The target is a VCBS repeat-containing protein from Bacteroidota.

Target sequence: MLKLLMLMFIACSQDNAHVSVVQTDNLQTKTDTGRIEHYRVPYFVDDINNDQKGDSVYVIYDRRIRADSSIEKECVSKSCEVTLKFTGNIPDLVISPSLSINVQKADDLNGDKTNEIILFSEWVEGWWGYIYVWTYKNGTWEELARTKAFLSEDEDWEGRVIKENDEYYLLGDGWDNDTGVTERSIRVKIE

Starting minibinder sequence: SSRFSRKEQREILKKVQKFRKEKKGSENPKVQKLKELYRKVADGDSENAFDELADLLEELLKE

A model of the two together, with the target as the first chain:
């Protein structure tokens, strides 16, 4: 069960390329010249439930767009939920709180013959976010690993997962006190 | 609000990281200030911290 408070936003350089959006006119305030946009972003995740059919996920969230067209970095709703809705009779996966999530399929990282998925989750804490590794096994979602990370818009799961001594590790970021900047120094075993 | 787009902010953060790694161990007070501003920006602690960070980086690169 996941009750995480993480969000990721695809950076400005890719806004048009990453938005598959049905804009909705939800409840509007007349004192606010901005708007709320509803996002439904598809990703291909291949066969994650071992039914020999490729699966897709739709990542569902809202963002507030300011009058100057910049995107608010605060939650639209109190729950700050991002819903991952899958094809193939796979139950939803809800991440809360999160501002947005990019999803990538990974390889089989735990040897069970199905691919894992990796979530790059944006949160409101400046430039920090979280990376999660999830597997769908025996009818349920299971979190295999998570780490805090200084995320970029061009993340590739192969840059965040390494294999050493026949085990896989998720790479995260921490502070380097000598330089005063972030460093990729965190390793979380994926098991 | 910052005078920089999100993309420009990312590029500036990359430049600060490079500068700090190259100036590891500096006792220059401005370099120490850059470190403090970087942390504020990274953690989202101040709306104005990014513009200060960018200005200080530009000043240090001219030395």
């Amino acid at each position: 069960m996941l009750k995480l408070l993480m969000l990721m936003f695809i950076a400005c350089s890719q806004d048009n390329a990453h938005v598959s959006v049905v804009q909705t006119d939800n409840l509007q305030t007349k004192t606010d010249t901005g708007r709320i946009e509803h996002y439904r972003v598809p990703y291909f995740v291949d066969d994650i439930n071992n039914d020999q059919k490729g699966d897709s996920v739709y990542v569902i969230y809202d963002r507030r767009i300011r009058a100057d067209s910049s995107i608010e970095k605060e939650c639209v709703s109190k729950s700050c939920e991002v819903t991952l809705k899958f094809t193939g009779n796979i139950p939803d996966l809800v991440i809360s709180p999160s501002l947005s999530i990019n999803v990538q399929k990974a390889d089989d990282l735990n040897g069970d013959k199905t691919n894992e998925i990796i979530l790059f989750s944006e949160w409101v804490e400046g430039w920090w976010g979280y990376i999660y590794v999830w597997t769908y096994k025996n009818g349920t979602w299971e979190e295999l690993a998570r780490t805090k990370a200084f995320l970029s818009e061009d993340e590739d799961w192969e840059g965040r997962v390494i294999k050493e001594n026949d085990e896989y590790y998720l790479l995260g970021d921490g502070w380097d006190n000598d330089t005063g900047v972030t460093e990729r120094s965190i390793r979380v075993k994926i098991e | 609000s910052s005078r920089f787009s999100r993309k420009e902010q990312r590029e500036i953060l990359k430049k600060v990281q490079k500068f700090r790694k190259e100036k590891k161990g500096s006792e220059n007070p401005k370099v120490q200030k850059l470190k403090e501003l970087y942390r504020k920006v990274a953690d989202g602690d101040s709306e104005n911290a990014f513009d200060e960070l960018a200005d200080l980086l530009e000043e240090l690169l001219k030395e």

All structures and binding outcomes here are computed predictions, not laboratory measurements.

Binder L13 rests against target W127 and F150, and binder R39 against target W175. What verdict would you give L13S with R39Q?

Result: Unfavourable; predicted binding falls sharply, with no reliable pose. Serine probably covers the aromatic rings poorly, though either swap could be responsible. The starting sequence remains the working design.

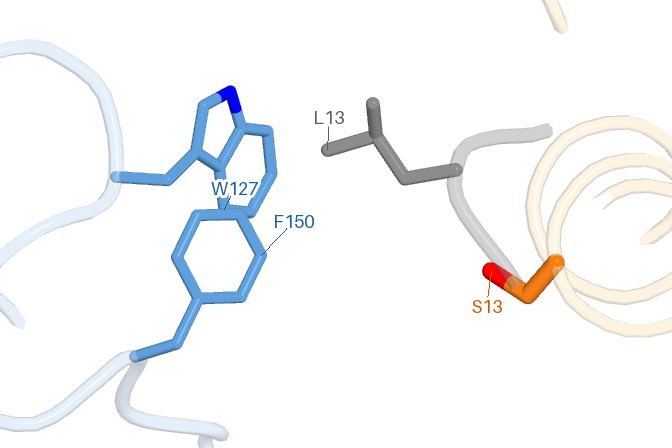
L13S overlaid on the earlier pose near target W127 and F150, with the old side chain gray, the new orange and target residues blue. In every panel, a dashed line is a polar contact in that particular model; the description keeps to bonds found in a majority of the models.

Binder K21 grazes target T179 and E183, binder K35 meets target G180, and binder D43 hydrogen-bonds to target W128. Good or bad for binding: K21M, K35Y and D43L?

Result: Very bad, by prediction. No convincing pose emerges. Leucine's side chain cannot hydrogen-bond, which may contribute.

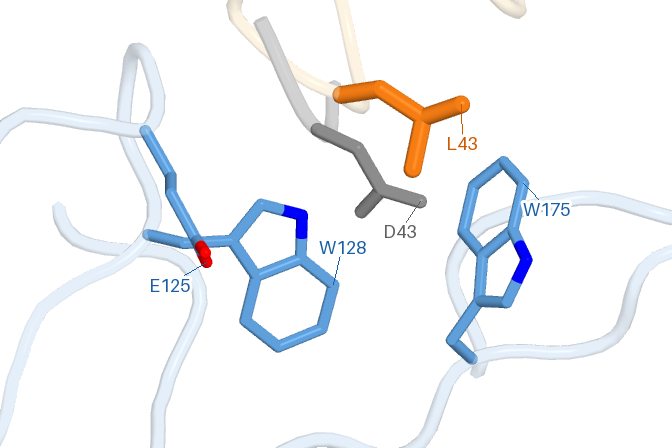
D43L near target E125, W128 and W175.

Binder Q9 lies against target W127. Would you expect the Q9W variant to keep, gain or lose binding?

Result: It is expected to lose binding. Its placement is uncertain; perhaps a second bulky ring does not fit here.

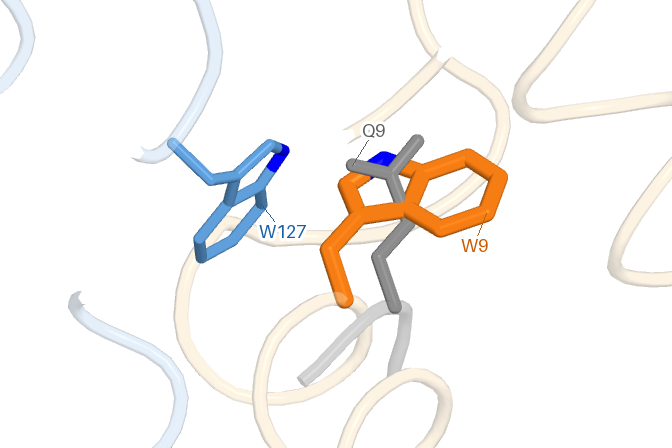
Q9W beside target W127.

Binder R20 touches target T179 and V181, hydrogen-bonding to the former's backbone, while binder R39 meets target W175. How does a variant with R20K and R39L bind?

Result: Far more weakly than the working design, by prediction, and without a dependable pose. Lysine keeps the charge but may miss arginine's bonding geometry; R39L could also be responsible.

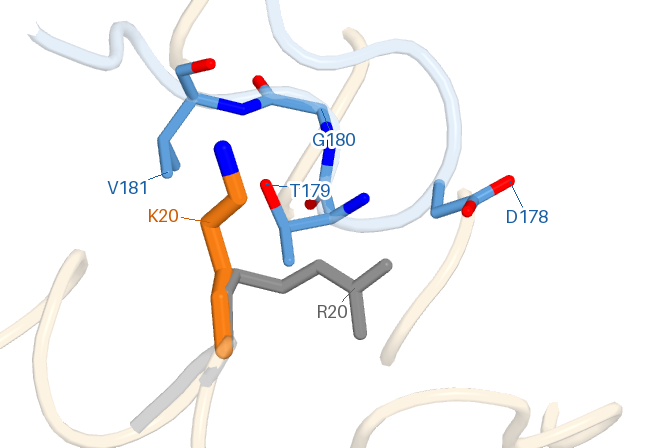
R20K overlaid on the earlier pose near target D178, T179, G180 and V181.

Binder R10 contacts target W127 and S152 and hydrogen-bonds to the target's L151 backbone. Following R10A, how does binding compare?

Result: Predicted binding is better, and R10A joins the working design. Alanine touches only target W127. The lost contacts do not explain the gain, though a small, helix-favouring residue may sit more easily here.

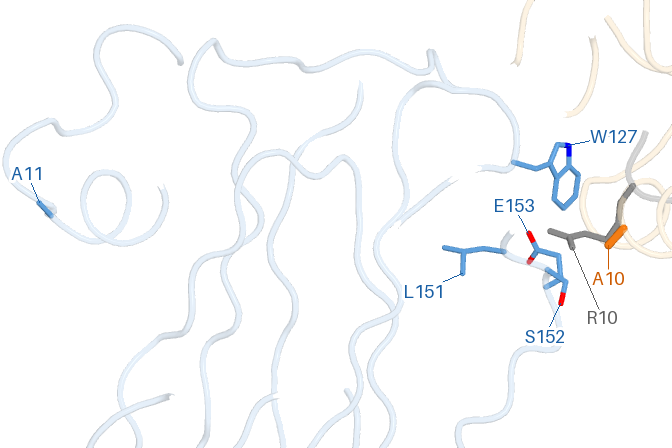
R10A near target W127, L151, S152 and E153.

Binder S5 has no lasting contact, binder K21 grazes target T179, and binder D43 hydrogen-bonds to target W128. Which binds more tightly, the working design or a variant with S5N, K21R and D43N?

Result: The variant, by prediction; all three swaps carry forward. Binder R21 forms a salt bridge with target E183 and hydrogen-bonds to the target's T182 backbone. Binder N43 keeps the existing bond and adds a backbone-to-backbone one with target G126. Binder F50 meets target W127, while binder N5 stays free. The new polar links plausibly help.

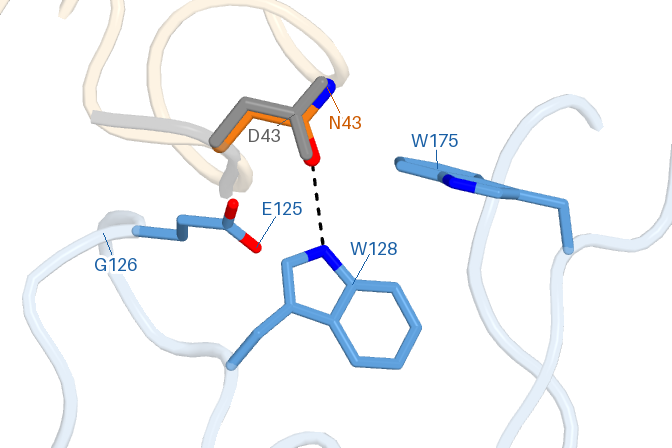
D43N near target E125, G126, W128 and W175.

Binder D45, in a loop, makes no sustained target contact. What is your verdict on D45E?

Result: Neutral; predicted binding is about level, and the swap is dropped. Glutamate also stays clear of the target, which probably explains it.

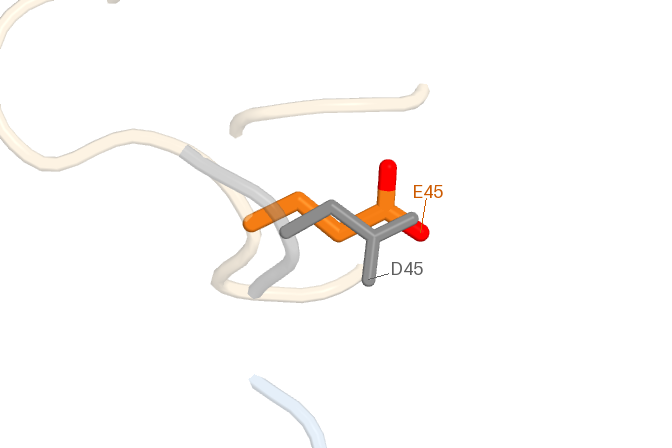
D45E, with no target residue close enough to draw.

On the binder's second helix, R39 meets target W175, V41 grazes target W127, and A42 touches target F150 and W175 while sharing a backbone hydrogen bond with target W127. Good or bad: R39M, V41A and A42M?

Result: Neither, by prediction, so none is kept. Those contacts persist, and binder M42 also presses against target W127 and W128. Gains here and elsewhere may be offset by binder R21 losing its bond to target T182.

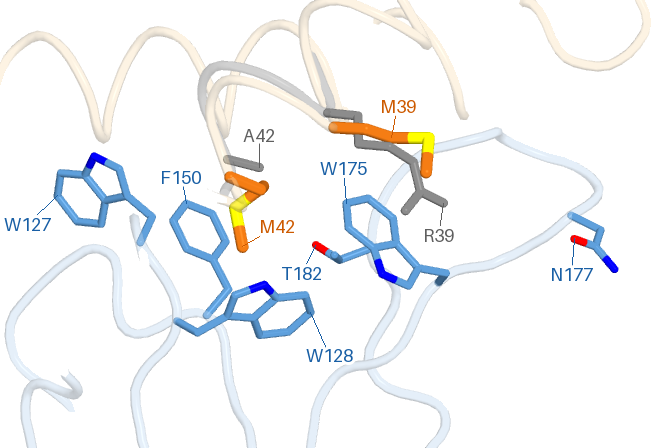
A42M and R39M near target W127, W128, F150 and W175.

Binder K7 brushes target E153, while binder A10 and R39 meet target W127 and W175, respectively. Will a variant with K7M, A10P and R39N keep, gain or lose binding?

Result: A large loss is expected. Both tryptophan contacts survive, but binder M7 is unengaged, and binder Q17 and R20 lose their bonds to target T182 and T179, despite new contacts nearby. Proline may distort the first helix.

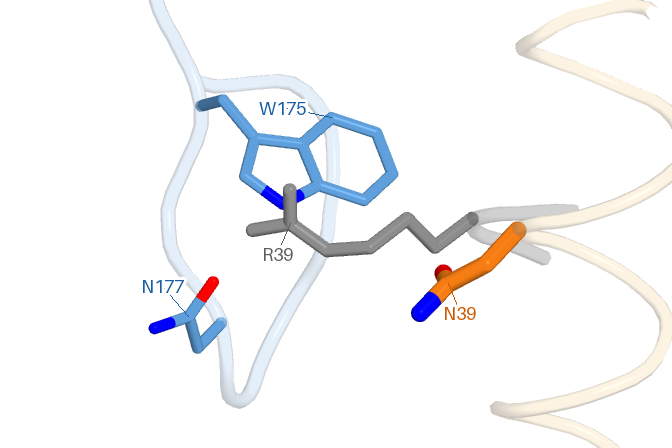
R39N near target W175 and N177.

Binder Q17, R20 and Y38 all touch target V181. The glutamine also hydrogen-bonds to target T182, the arginine to the target's D178 and T179 backbone, and the tyrosine meets target W175. How does a variant with Q17M, R20L and Y38F bind?

Result: Much more weakly, as modelled. The pose shifts: binder M17 retains target V181, binder L20 meets target M6, and binder F38 adds target W127 and F150. Losing the hydrogen bonds may unseat the first helix.

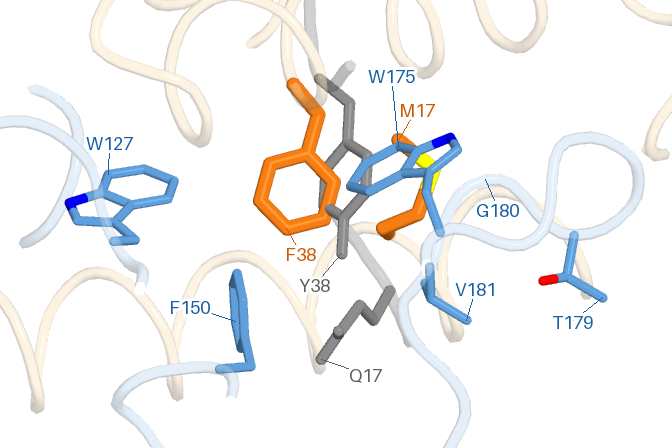
Y38F and Q17M near target W127, F150, W175 and V181, with the old binder overlaid on the new pose.

Binder Q17 touches target V181 and hydrogen-bonds to target T182; binder F50, on the third helix, meets target W127. Following Q17M and F50M, how does binding compare?

Result: Predicted binding improves, and both swaps are kept. Binder M17 lies against target F150 and V181, binder M50 disengages, and binder Y38 gains a bond to the target's T182 backbone. Methionine plausibly suits this hydrophobic patch, though neither swap is tested alone.

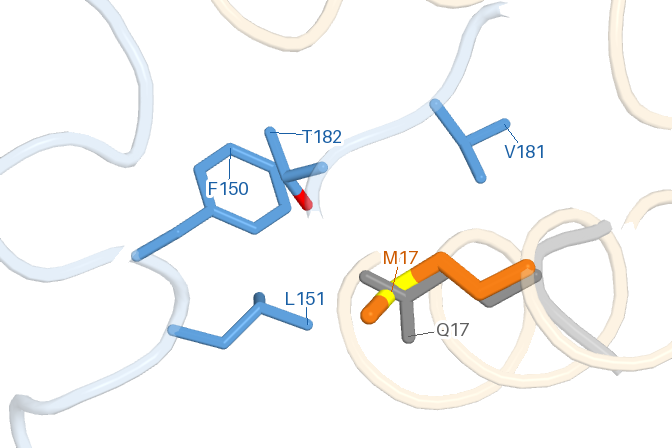
Q17M near target F150, L151, V181 and T182.

Binder K23 has no stable contact; binder Y38 touches target F150, W175 and V181 and hydrogen-bonds to target T182. Which binds more tightly, the working design or a variant with K23M and Y38F?

Result: The working design, by a wide predicted margin. Binder F38 retains only target W175 and V181, and binder R20 and R21 lose contacts too. Since binder M23 remains free, the missing tyrosine hydroxyl is the likelier cause.

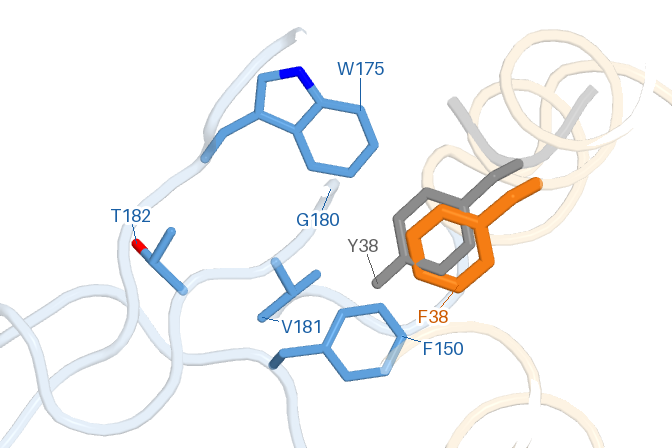
Y38F near target F150, W175, V181 and T182.

Binder R20 hydrogen-bonds to the target's T179 backbone and lies against target T179 and V181. What verdict would you give R20M?

Result: Unfavourable; predicted binding drops steeply. Methionine finds no lasting contact, and the binder sits differently. Arginine's polar tip apparently anchors it to this target loop.

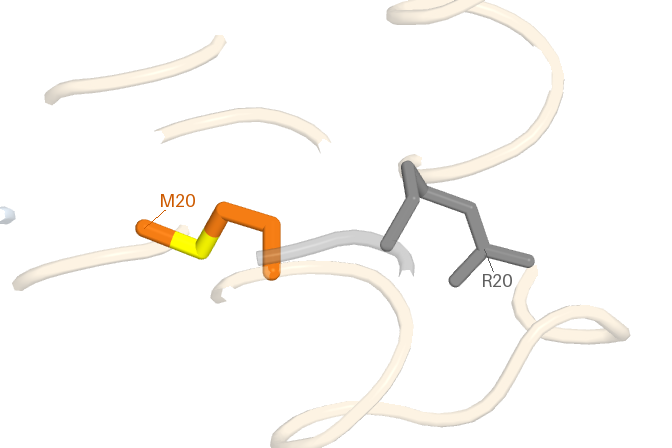
R20M, with the old binder overlaid on the new pose and no target residue close enough to draw.

Binder R21 pairs with target E183 and bonds to the target's T182 backbone; binder G25 skims target D178. Good or bad: R21T with G25K?

Result: Predicted to be very bad. Neither new residue holds a contact, the pose shifts, and binder M17 and R20 leave target V181. Threonine probably lacks the necessary reach and charge, though replacing the loop glycine may also matter.

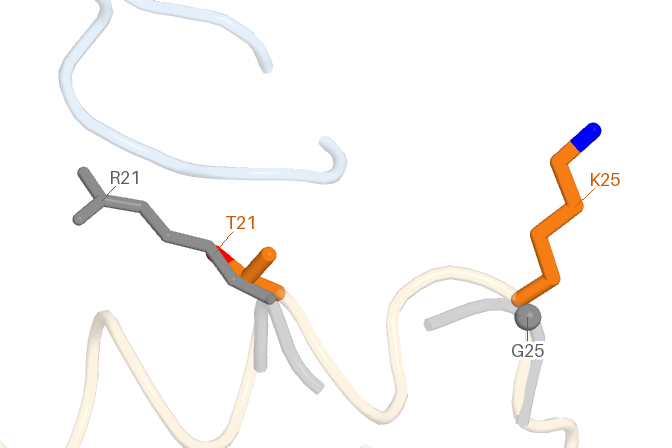
R21T and G25K, with the old binder overlaid on the new pose and no target residue within drawing range.

Binder R20 engages target T179 and V181, whereas binder E22 and D45 have no regular partners. Will a variant with R20M, E22A and D45E keep, gain or lose binding?

Result: It is expected to lose heavily. In a different pose, binder M20 meets target M6, and the other two remain free. R20M, already damaging alone, probably accounts for this.

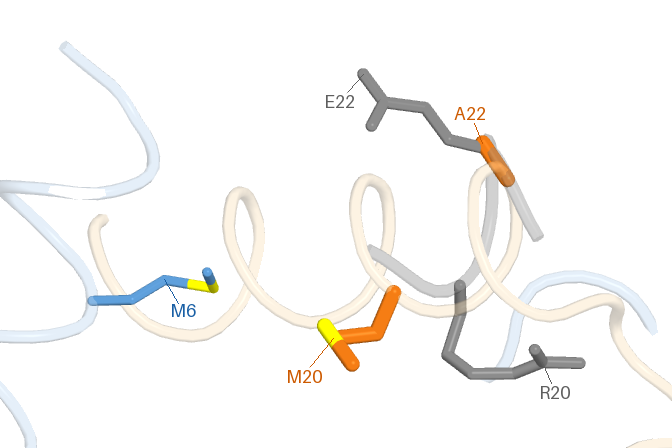
R20M and E22A with target M6, the old binder overlaid on the new pose.

Binder N43 hydrogen-bonds to target W128. How does the N43D variant bind compared with the working design?

Result: More weakly, by prediction. That bond survives, but binder R21 no longer rests against target E183, and binder Y38 loses its bond to the target's T182 backbone. A neutral amide may suit the neighbourhood of acidic target E125 better than a negative charge.

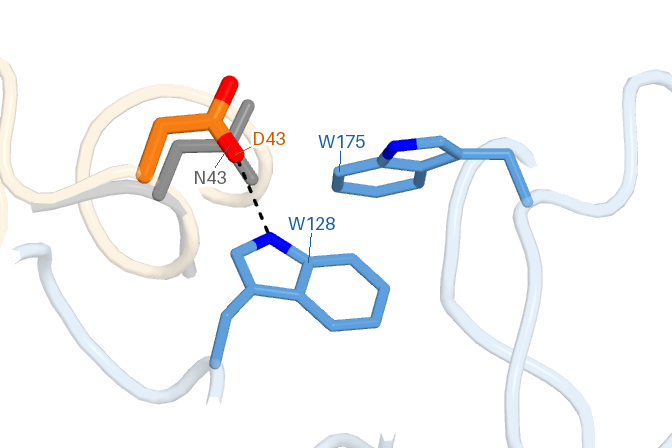
N43D near target W128 and W175, with the old binder overlaid on the new pose.

Binder N43 still has its bond to target W128 in the working design. Following N43R, how does binding compare?

Result: Predicted binding is far worse. Arginine loses that bond and only brushes target E125, G126 and W175, while binder R20 and R21 shed contacts. Size and bonding geometry seem to matter more here than positive charge.

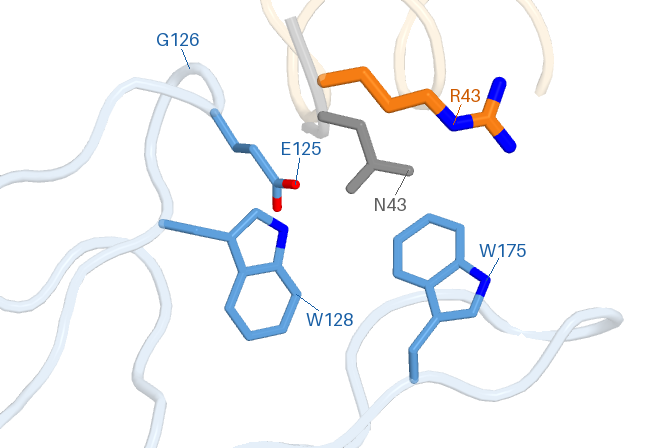
N43R near target E125, G126, W128 and W175.

Binder A10 meets target W127; binder Y38 contacts target F150, W175, V181 and T182. Which binds more tightly, the working design or a variant with A10Y and Y38M?

Result: The working design is predicted to bind much more tightly. Binder Y10 adds target E153, but binder M38 keeps only target W175. Losing the ring and hydroxyl at binder position 38 probably hurts, though bulk at position 10 may too.

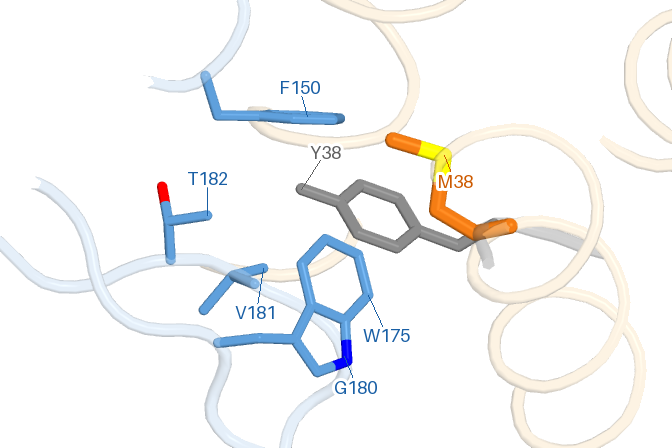
Y38M near target F150, W175, V181 and T182.

The best design overall carries S5N, R10A, Q17M, K21R, D43N and F50M. It is predicted to bind far better than the start, with a confidently modelled interface.

Final sequence: SSRFNRKEQAEILKKVMKFRREKKGSENPKVQKLKELYRKVANGDSENAMDELADLLEELLKE

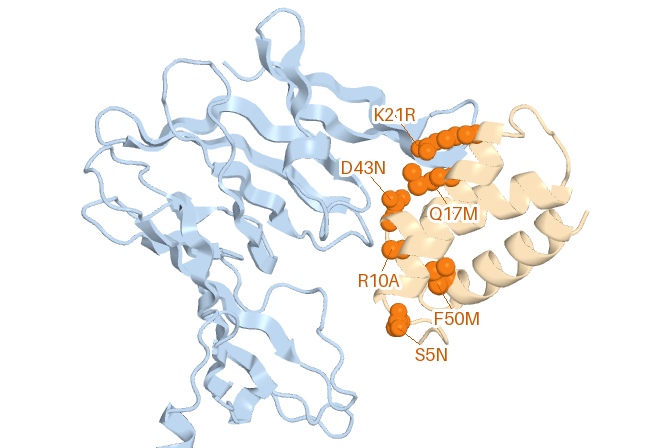
The final complex, with the target pale blue, the binder pale orange and side chains that differ from the start as orange spheres.

The predictions favour a binder that covers target W127, F150, W175 and V181 and secures that cover with polar links. On the binder's first helix, this means small alanine at 10, hydrophobic leucine at 13 and methionine at 17, and arginines at 20 and 21 to reach the target's backbone and E183. On its second helix, they favour tyrosine at 38, with both ring and hydroxyl, a backbone bond from position 42 to target W127, and compact, neutral asparagine at 43 for target W128.

Single swaps argue against tryptophan at binder position 9, arginine at 10, methionine at 20, and aspartate or arginine at 43. Combined swaps suggest, less directly, avoiding serine at 13, proline in the first helix, a short side chain at 21, and loss of the hydroxyl at 38.